Client: The target is a helix-turn-helix domain-containing protein from Paenibacillus.

Target sequence: MINLKNIMVSIGQTIKNYRKKRGWSQEELGHQSGLHTTYIGKLERAEKVCSVEVLAKITESFEVSLTEFFSHIQSPNISESEERLLKITNEIRFMEKKEQERVLKIIELILEGY

Starting minibinder sequence: SNKLIREAIQALINVLFRIFRLKEKLRNQELSEEEREQIIQQIEQLVDIFEWLAEQANYLLRRNGGDGDGDDAADILEILLAIFARILASH

Computed backbone of the complex, before any changes:
């Protein structure tokens, strides 16, 4: 069962961290993302459930991908190994969809061997 | 849109690799009890993120209904869910 409260707290804190890093008020983020200022405040305080569509509007305002956004939830500082994982994920992202399926299937088979 | 579905899929892949790497770290017998507990807590958070993203991706796929590109994304999501289940089942 998904713990929606814990996810929304994590997402909200990360939104707030990115907003403050840019020096933006909640009003400025609202303007940049096309969301109401009060709604931004509720998301940051985990008082509203966030959809991935809403989150995408916010992450687009920060000019970061969903992948990068979730990379920072546990720590604002990315280790060298986490940077390597982000790079690998981006390489998979740019593959043709047939190649993506093949790479993921190979990973599944390797894990079956464990 | 197809773009958002692909971004959600890429985030799922990244989260899945992080869960795998953290479970591998738990095999290190030199970890302190505090370090072990921190890694377990990180895994639990990533599991919650994976499940939320997977539900969001599935919702987007169902809403787009019958799109050929959506069918391929659904195949990839199915593979990711299978890998996720195996990683969680491993000790």
């Amino acid at each position: 069962m998904i713990n929606l409260k814990n996810i929304m707290v994590s997402i909200g804190q990360t939104i707030k961290n990115y907003r403050k890093k840019r020096g933006w008020s909640q009003e400025e983020l609202g303007h940049q993302s096309g969301l109401h200022t009060t709604y931004i405040g509720k998301l940051e305080r985990a008082e509203k459930v966030c959809s991935v569509e809403v989150l995408a509007k916010i992450t687009e305002s920060f000019e970061v991908s969903l992948t990068e956004f979730f990379s920072h939830i546990q720590s604002p500082n990315i280790s060298e190994s986490e940077e390597r994982l982000l790079k690998i994920t981006n390489e998979i992202r740019f593959m043709e969809k047939k190649e993506q399926e093949r790479v993921l299937k190979i990973i599944e088979l390797i894990l079956e061997g464990y | 849109s197809n773009k958002l579905i692909r971004e959600a899929i890429q985030a799922l892949i990244n989260v899945l690799f992080r869960i795998f790497r953290l479970k591998e770290k738990l095999r290190n017998q030199e970890l302190s009890e505090e370090e072990r507990e921190q890694i377990i807590q990180q895994i639990e958070q990533l599991v919650d993120i994976f499940e939320w993203l997977a539900e969001q991706a599935n919702y987007l796929l169902r809403r787009n209904g019958g799109d050929g590109d959506g069918d391929d994304a659904a195949d990839i999501l199915e593979i990711l869910l299978a890998i996720f289940a195996r990683i969680l089942a491993s000790h």

Consultant: All the structures and binding effects discussed here are inferred by computation, not measured.

Client: The first round changes binder isoleucine 49 to leucine. What happens?

Consultant: Predicted affinity falls. In the binder's second helix, Ile49 rests against target Ile7, Phe70 and Ile73, whereas leucine keeps only Phe70. Binder Trp52 also loses target Leu55. Leucine is the same size as isoleucine, so its different branching is the likely problem. The starting design remains the running best.

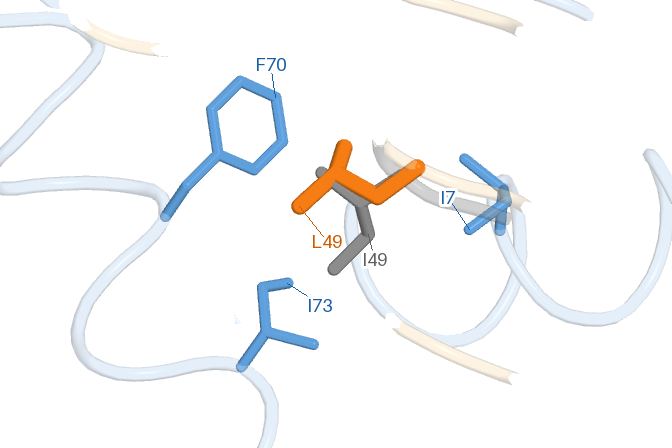
Binder isoleucine 49 (gray) to leucine (orange), with target Ile7, Phe70 and Ile73 in blue. The close-ups each come from a single predicted structure, whose polar contacts are dashed; the text follows the consensus of the predictions, so the two can differ.

Client: What about binder glutamate 51 to asparagine?

Consultant: Predicted affinity holds about level, so the change is left behind. Either side chain reaches from the second helix to target Ile2. Binder Gln10 loses its hydrogen bond to the backbone of target Arg93, at no evident cost.

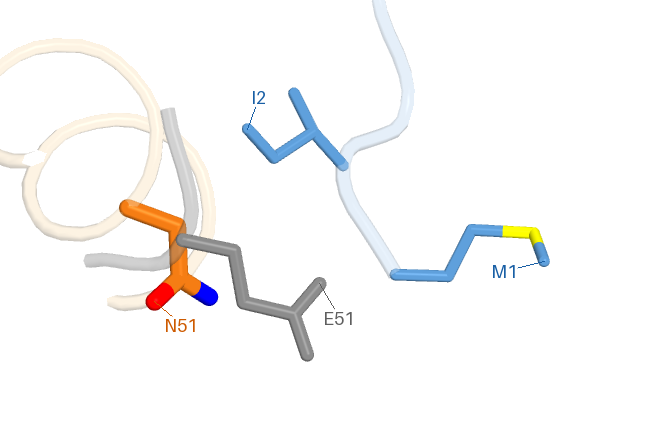
Binder glutamate 51 to asparagine, beside target Met1 and Ile2.

Client: And alanine 82 to methionine, in the binder's third helix?

Consultant: The modelled interaction gets much weaker, and alanine stays. Both residues only graze target Glu108, so the contacts do not explain the drop.

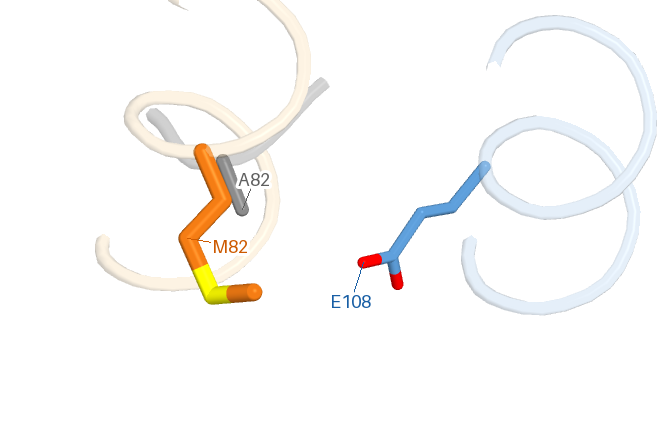
Binder alanine 82 to methionine, near target Glu108.

Client: How does binder glutamine 45 to aspartate fare?

Consultant: Predicted affinity falls sharply. From the second helix, glutamine hydrogen-bonds to target Ser10 and Gln74 and leans on Ile73. Aspartate engages only Gln74. It may be too short to span this site, and its charge may be costly to shield from water. The running best stands.

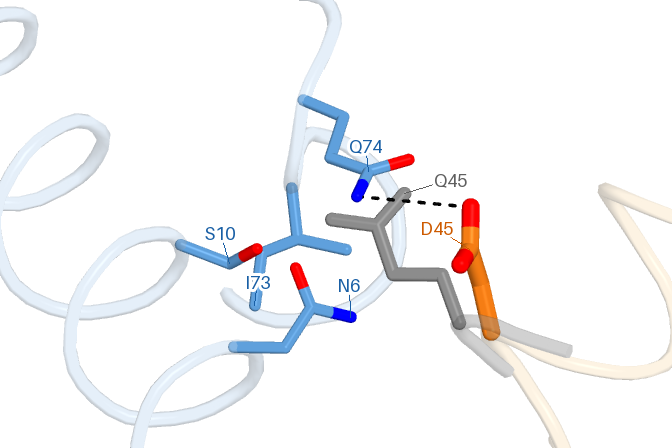
Binder glutamine 45 to aspartate, with target Asn6, Ser10, Ile73 and Gln74.

Client: And binder glutamine 45 to phenylalanine?

Consultant: The modelled interaction gets stronger, making this the running best. The ring gives up glutamine's hydrogen bonds but lies against target Asn6, Ser10 and the loop from Ile73 to Pro76, which suggests that broad coverage matters more here.

The binder also repositions. Its Asn14 gains a hydrogen bond to target Ser71, and its Arg18 to the backbone of target Ser71 and Ile73, while binder Gln10 and Ile13 leave target Arg93 and Ile92, respectively. Some of the benefit may come from that rearrangement.

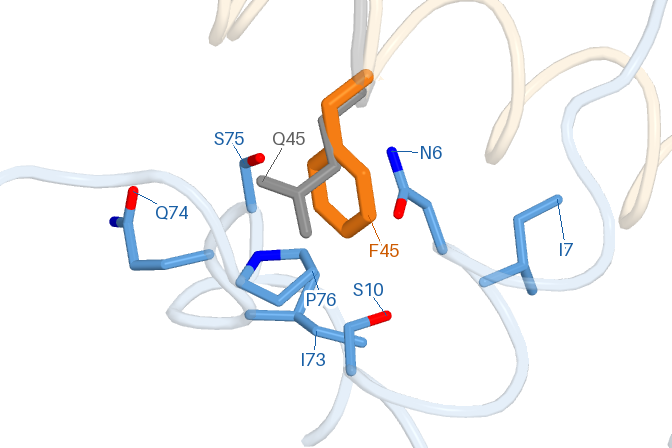
Binder glutamine 45 to phenylalanine, with the old binder overlaid on the new pose, beside target Asn6, Ser10 and Ile73 to Pro76.

Client: From there, what does binder phenylalanine 45 to leucine do?

Consultant: Predicted affinity falls, so phenylalanine is kept. Leucine still meets target Asn6, Ser10, Gln74 and Ser75, but misses Ile73 and Pro76. Neighbouring binder residues both gain and lose contacts. A smaller hydrophobic side chain apparently covers the loop less well than the flat ring.

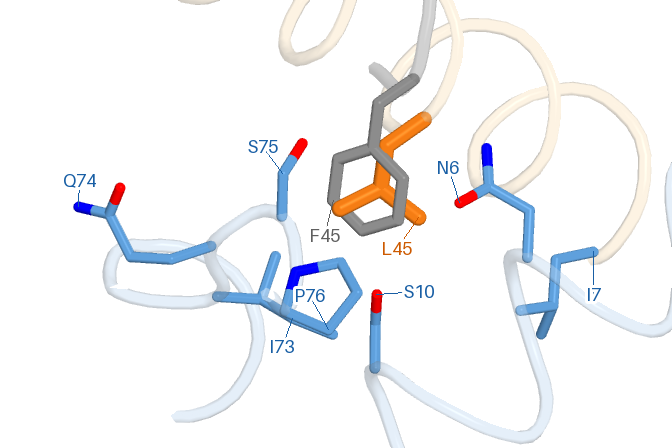
Binder phenylalanine 45 to leucine, with target Asn6, Ser10 and Ile73 to Pro76.

Client: What comes of binder tryptophan 52 to phenylalanine?

Consultant: The modelled interaction gets weaker. Tryptophan, on the second helix, spans target Ile7, Ile11, Ser51 and Val52, while phenylalanine reaches only Ile7. The smaller ring probably underfills this largely hydrophobic patch, and tryptophan stays.

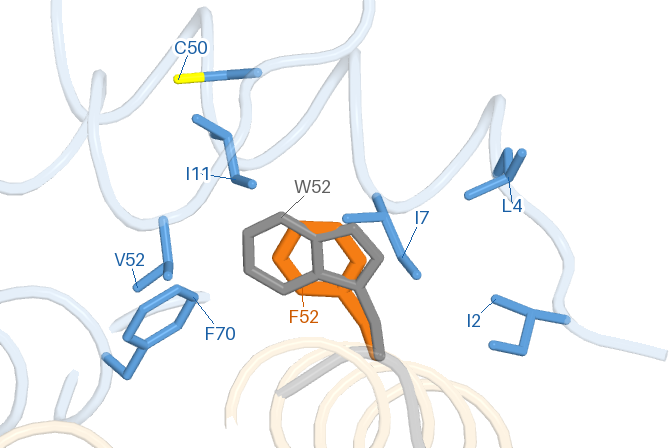
Binder tryptophan 52 to phenylalanine, among target Ile7, Ile11, Val52 and Phe70.

Client: And binder glutamate 55 to isoleucine?

Consultant: There is no appreciable shift in predicted affinity, and the running best stands. Both side chains merely brush target Ile2 from the second helix. Binder Gln42 loses a hydrogen bond to target Gln74 without apparent penalty.

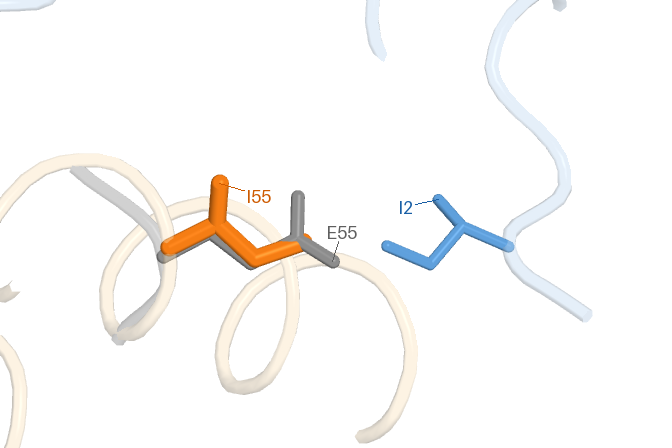
Binder glutamate 55 to isoleucine, near target Ile2.

Client: What about alanine 8 to proline, in the binder's first helix?

Consultant: Predicted affinity falls, and the change is dropped. Alanine hardly reaches target Leu66, whereas proline settles against both Leu66 and Val52. However, proline lacks the backbone amide hydrogen that a helix uses, so strain may outweigh the added contact.

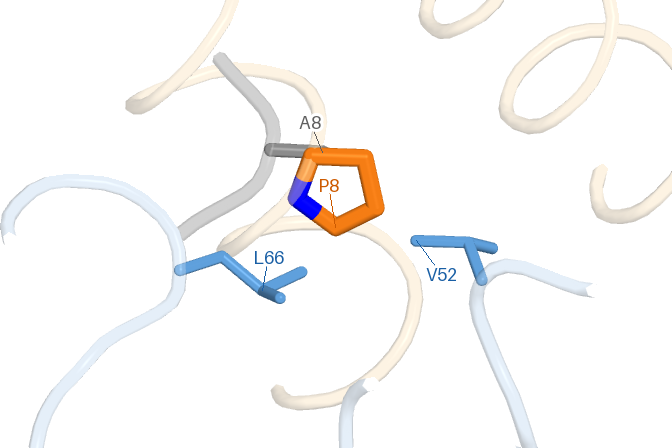
Binder alanine 8 to proline, with target Val52 and Leu66.

Client: How does the round with binder tryptophan 52 to tyrosine go?

Consultant: It gives a weaker modelled interaction, so tryptophan remains. Tyrosine contacts target Ile7, Met8 and Ile11 and hydrogen-bonds to the backbone of Cys50, but gives up Ser51 and Val52. Binder Gln42 also loses its hold on target Gln74 and Ser75. The new bond seems a poor substitute for tryptophan's breadth.

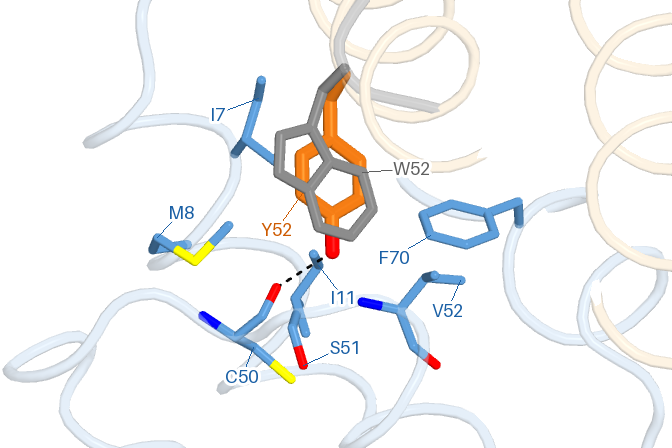
Binder tryptophan 52 to tyrosine, with target Ile7, Met8, Ile11, Cys50, Ser51 and Val52.

Client: And binder glutamate 51 to alanine?

Consultant: Predicted affinity is essentially unchanged. Even alanine maintains the contact with target Ile2, suggesting that neither length nor charge is needed here. The running best keeps glutamate.

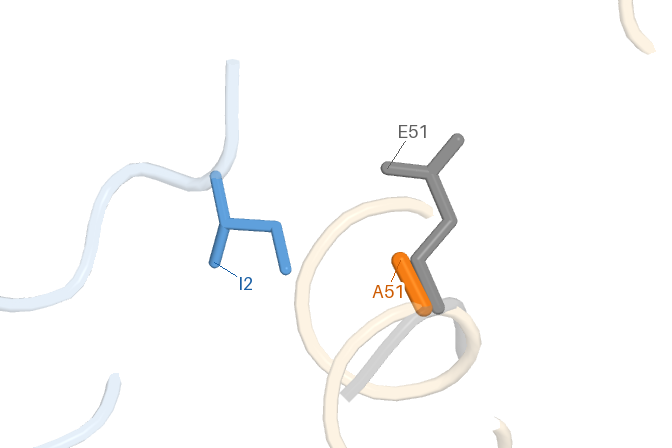
Binder glutamate 51 to alanine, beside target Ile2.

Client: What does binder valine 15 to glutamate do?

Consultant: The modelled interaction gets weaker, so valine stays. On the first helix, valine skims target Phe70, and glutamate skims Phe70 and Ser71. Binder Trp52 gains contact with target Phe70, but binder Asn14 loses its hydrogen bond to target Ser71. That loss, or a charge beside a hydrophobic ring, could be responsible.

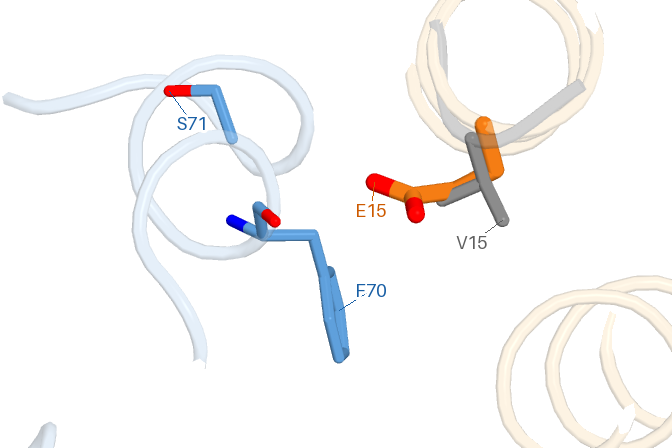
Binder valine 15 to glutamate, near target Phe70 and Ser71.

Client: How about binder glutamate 55 to glutamine?

Consultant: Predicted affinity stays about the same, and the change is not kept. With the charge removed, the contact with target Ile2 remains marginal.

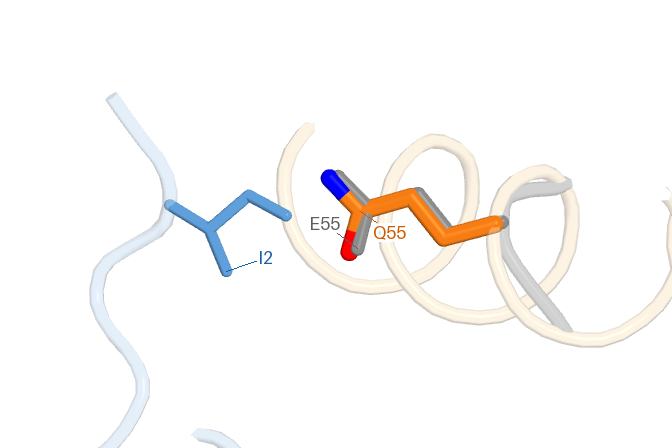
Binder glutamate 55 to glutamine, with target Ile2.

Client: And binder glutamate 33 to aspartate?

Consultant: The modelled interaction is about as strong as before, so glutamate stays. Neither residue at this second-helix position has lasting contact with the target, although binder Gln42 no longer nestles against target Gln74.

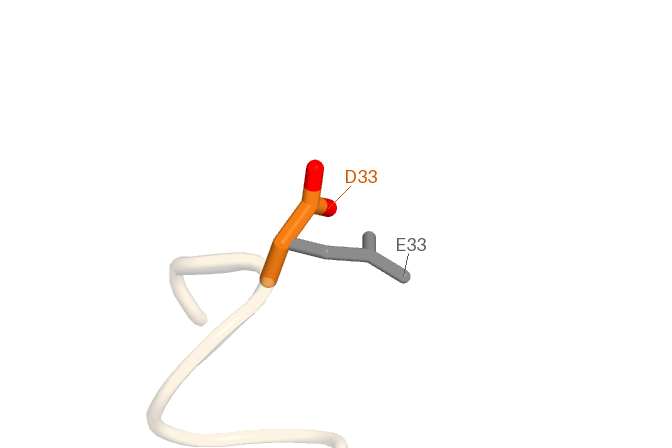
Binder glutamate 33 to aspartate, with no target residue close enough to draw.

Client: What happens with binder glutamate 55 to lysine?

Consultant: Predicted affinity is steady, leaving the running best in place. Lysine makes fuller contact with target Ile2, but neither that nor the reversed charge seems to matter.

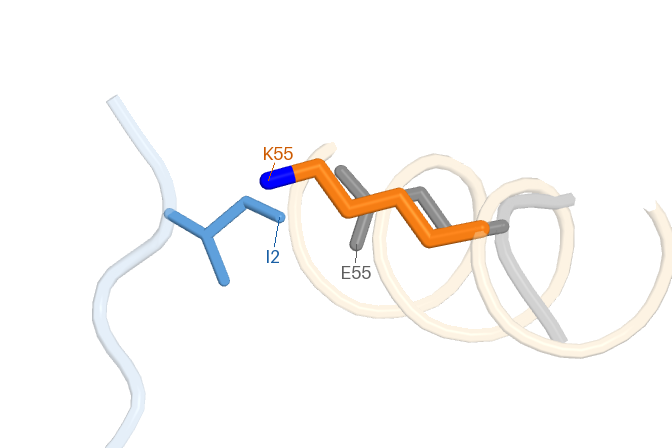
Binder glutamate 55 to lysine, beside target Ile2.

Client: And binder glutamate 55 to methionine?

Consultant: The modelled interaction is much the same, so this is not carried forward. Methionine lies against target Ile2, which glutamate only grazes, yet the hydrophobic pairing brings no clear benefit.

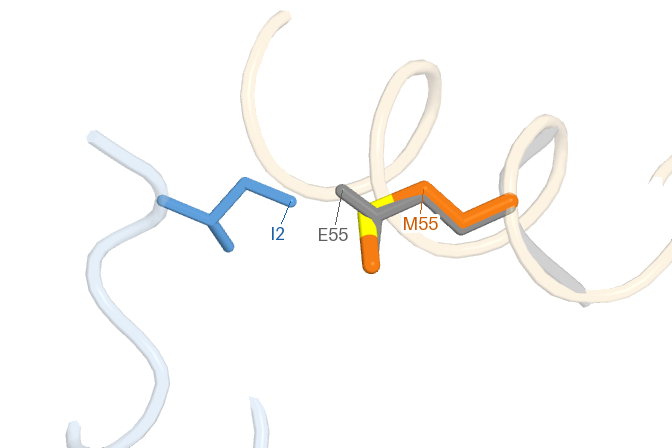
Binder glutamate 55 to methionine, next to target Ile2.

Client: What about binder alanine 8 to isoleucine?

Consultant: Predicted affinity rises, and Ile8 joins Phe45 in the running best. Alanine's faint touch on target Leu66 gives way to packing against target Val52, and binder Trp52 picks up target Met8. Proline also reaches Val52, but isoleucine presumably supplies the hydrophobic contact without disturbing the helix.

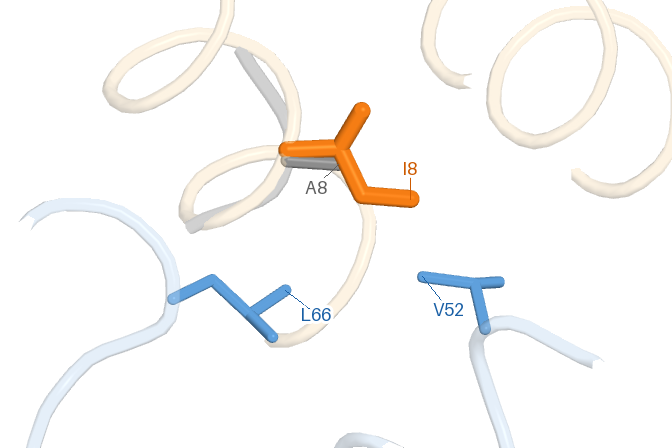
Binder alanine 8 to isoleucine, with target Val52 and Leu66.

Client: On that design, how does binder phenylalanine 45 to tyrosine fare?

Consultant: The modelled interaction gets far weaker, and phenylalanine stays. Tyrosine retains target Asn6, Ser10, Ile73 and Gln74 but loses Ser75 and Pro76. The binder moves, its Gln10 meeting target Arg93 and its Ile13 meeting target Thr89 and Ile92. Meanwhile, hydrogen bonds to the target backbone break, from binder Arg18 to Ser71 and Ile73, and from binder Gln42 to Ile73. The added hydroxyl may not fit where the plain ring sits.

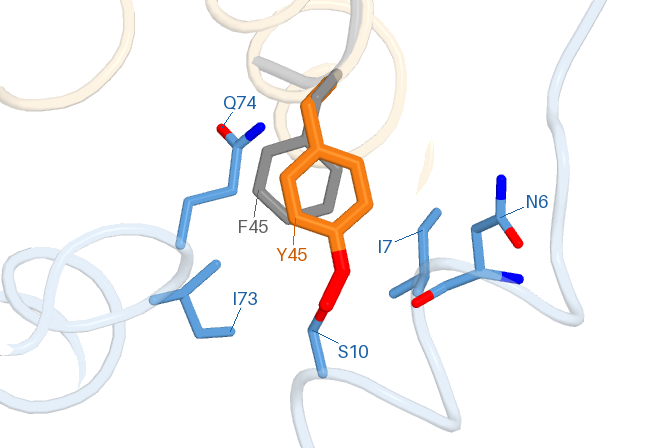
Binder phenylalanine 45 to tyrosine, with the old binder overlaid on the new pose, beside target Asn6, Ser10, Ile73 and Gln74.

Client: And binder arginine 21 to asparagine?

Consultant: Predicted affinity hardly moves, so arginine is retained. In the current pose, neither side chain engages the target consistently from this first-helix position. Binder Gln42 loses its hydrogen bond to the backbone of target Ile73, with little apparent effect.

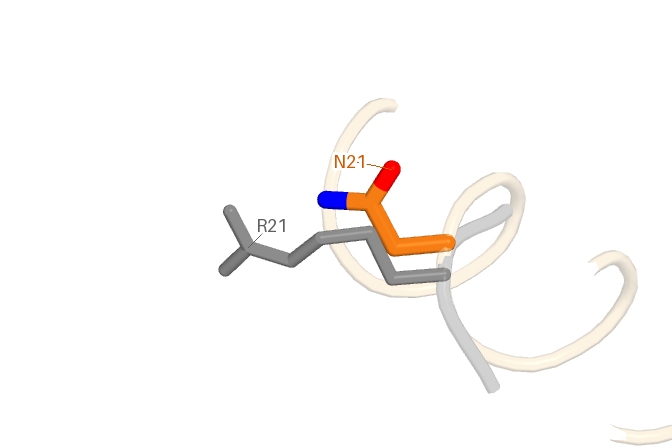
Binder arginine 21 to asparagine, with no target residue near enough to show.

Client: Which design is best overall?

Consultant: The one combining glutamine 45 to phenylalanine with alanine 8 to isoleucine. Its modelled interaction is far stronger than the starting design's, and its interface is predicted with confidence.

Final sequence: SNKLIREIIQALINVLFRIFRLKEKLRNQELSEEEREQIIQQIEFLVDIFEWLAEQANYLLRRNGGDGDGDDAADILEILLAIFARILASH

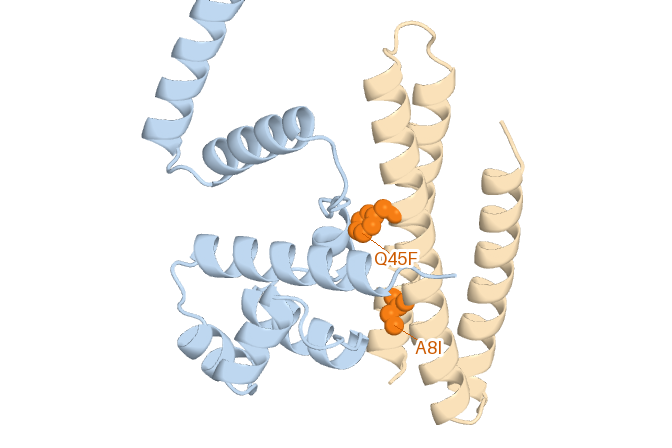
The final complex, with the target pale blue, the binder pale orange and the changed binder side chains, Ile8 and Phe45, as orange spheres.

Client: So what does this target want from a binder?

Consultant: The predictions favor closely fitted hydrophobic side chains on the binder's second helix. They prefer phenylalanine at 45 against the target loop from Ile73 to Pro76, isoleucine at 49 against target Ile7 and Phe70, and tryptophan at 52 across target Ile7, Met8, Ile11 and Val52. On the first helix, they favor a helix-compatible hydrophobic residue at 8, here isoleucine, against target Val52.

Around this core, binder Asn14, Arg18 and Gln42 hydrogen-bond to the target stretch from Phe70 to Ser75, and binder Arg63 forms a salt bridge with target Glu53, though no round tests these positions directly. Binder positions 21, 33, 51 and 55 tolerate the changes tried without gaining from them.

In the binder, the predictions argue against aspartate, leucine or tyrosine at 45, leucine at 49, smaller rings at 52, proline at 8, glutamate at 15 and, for unclear reasons, methionine at 82.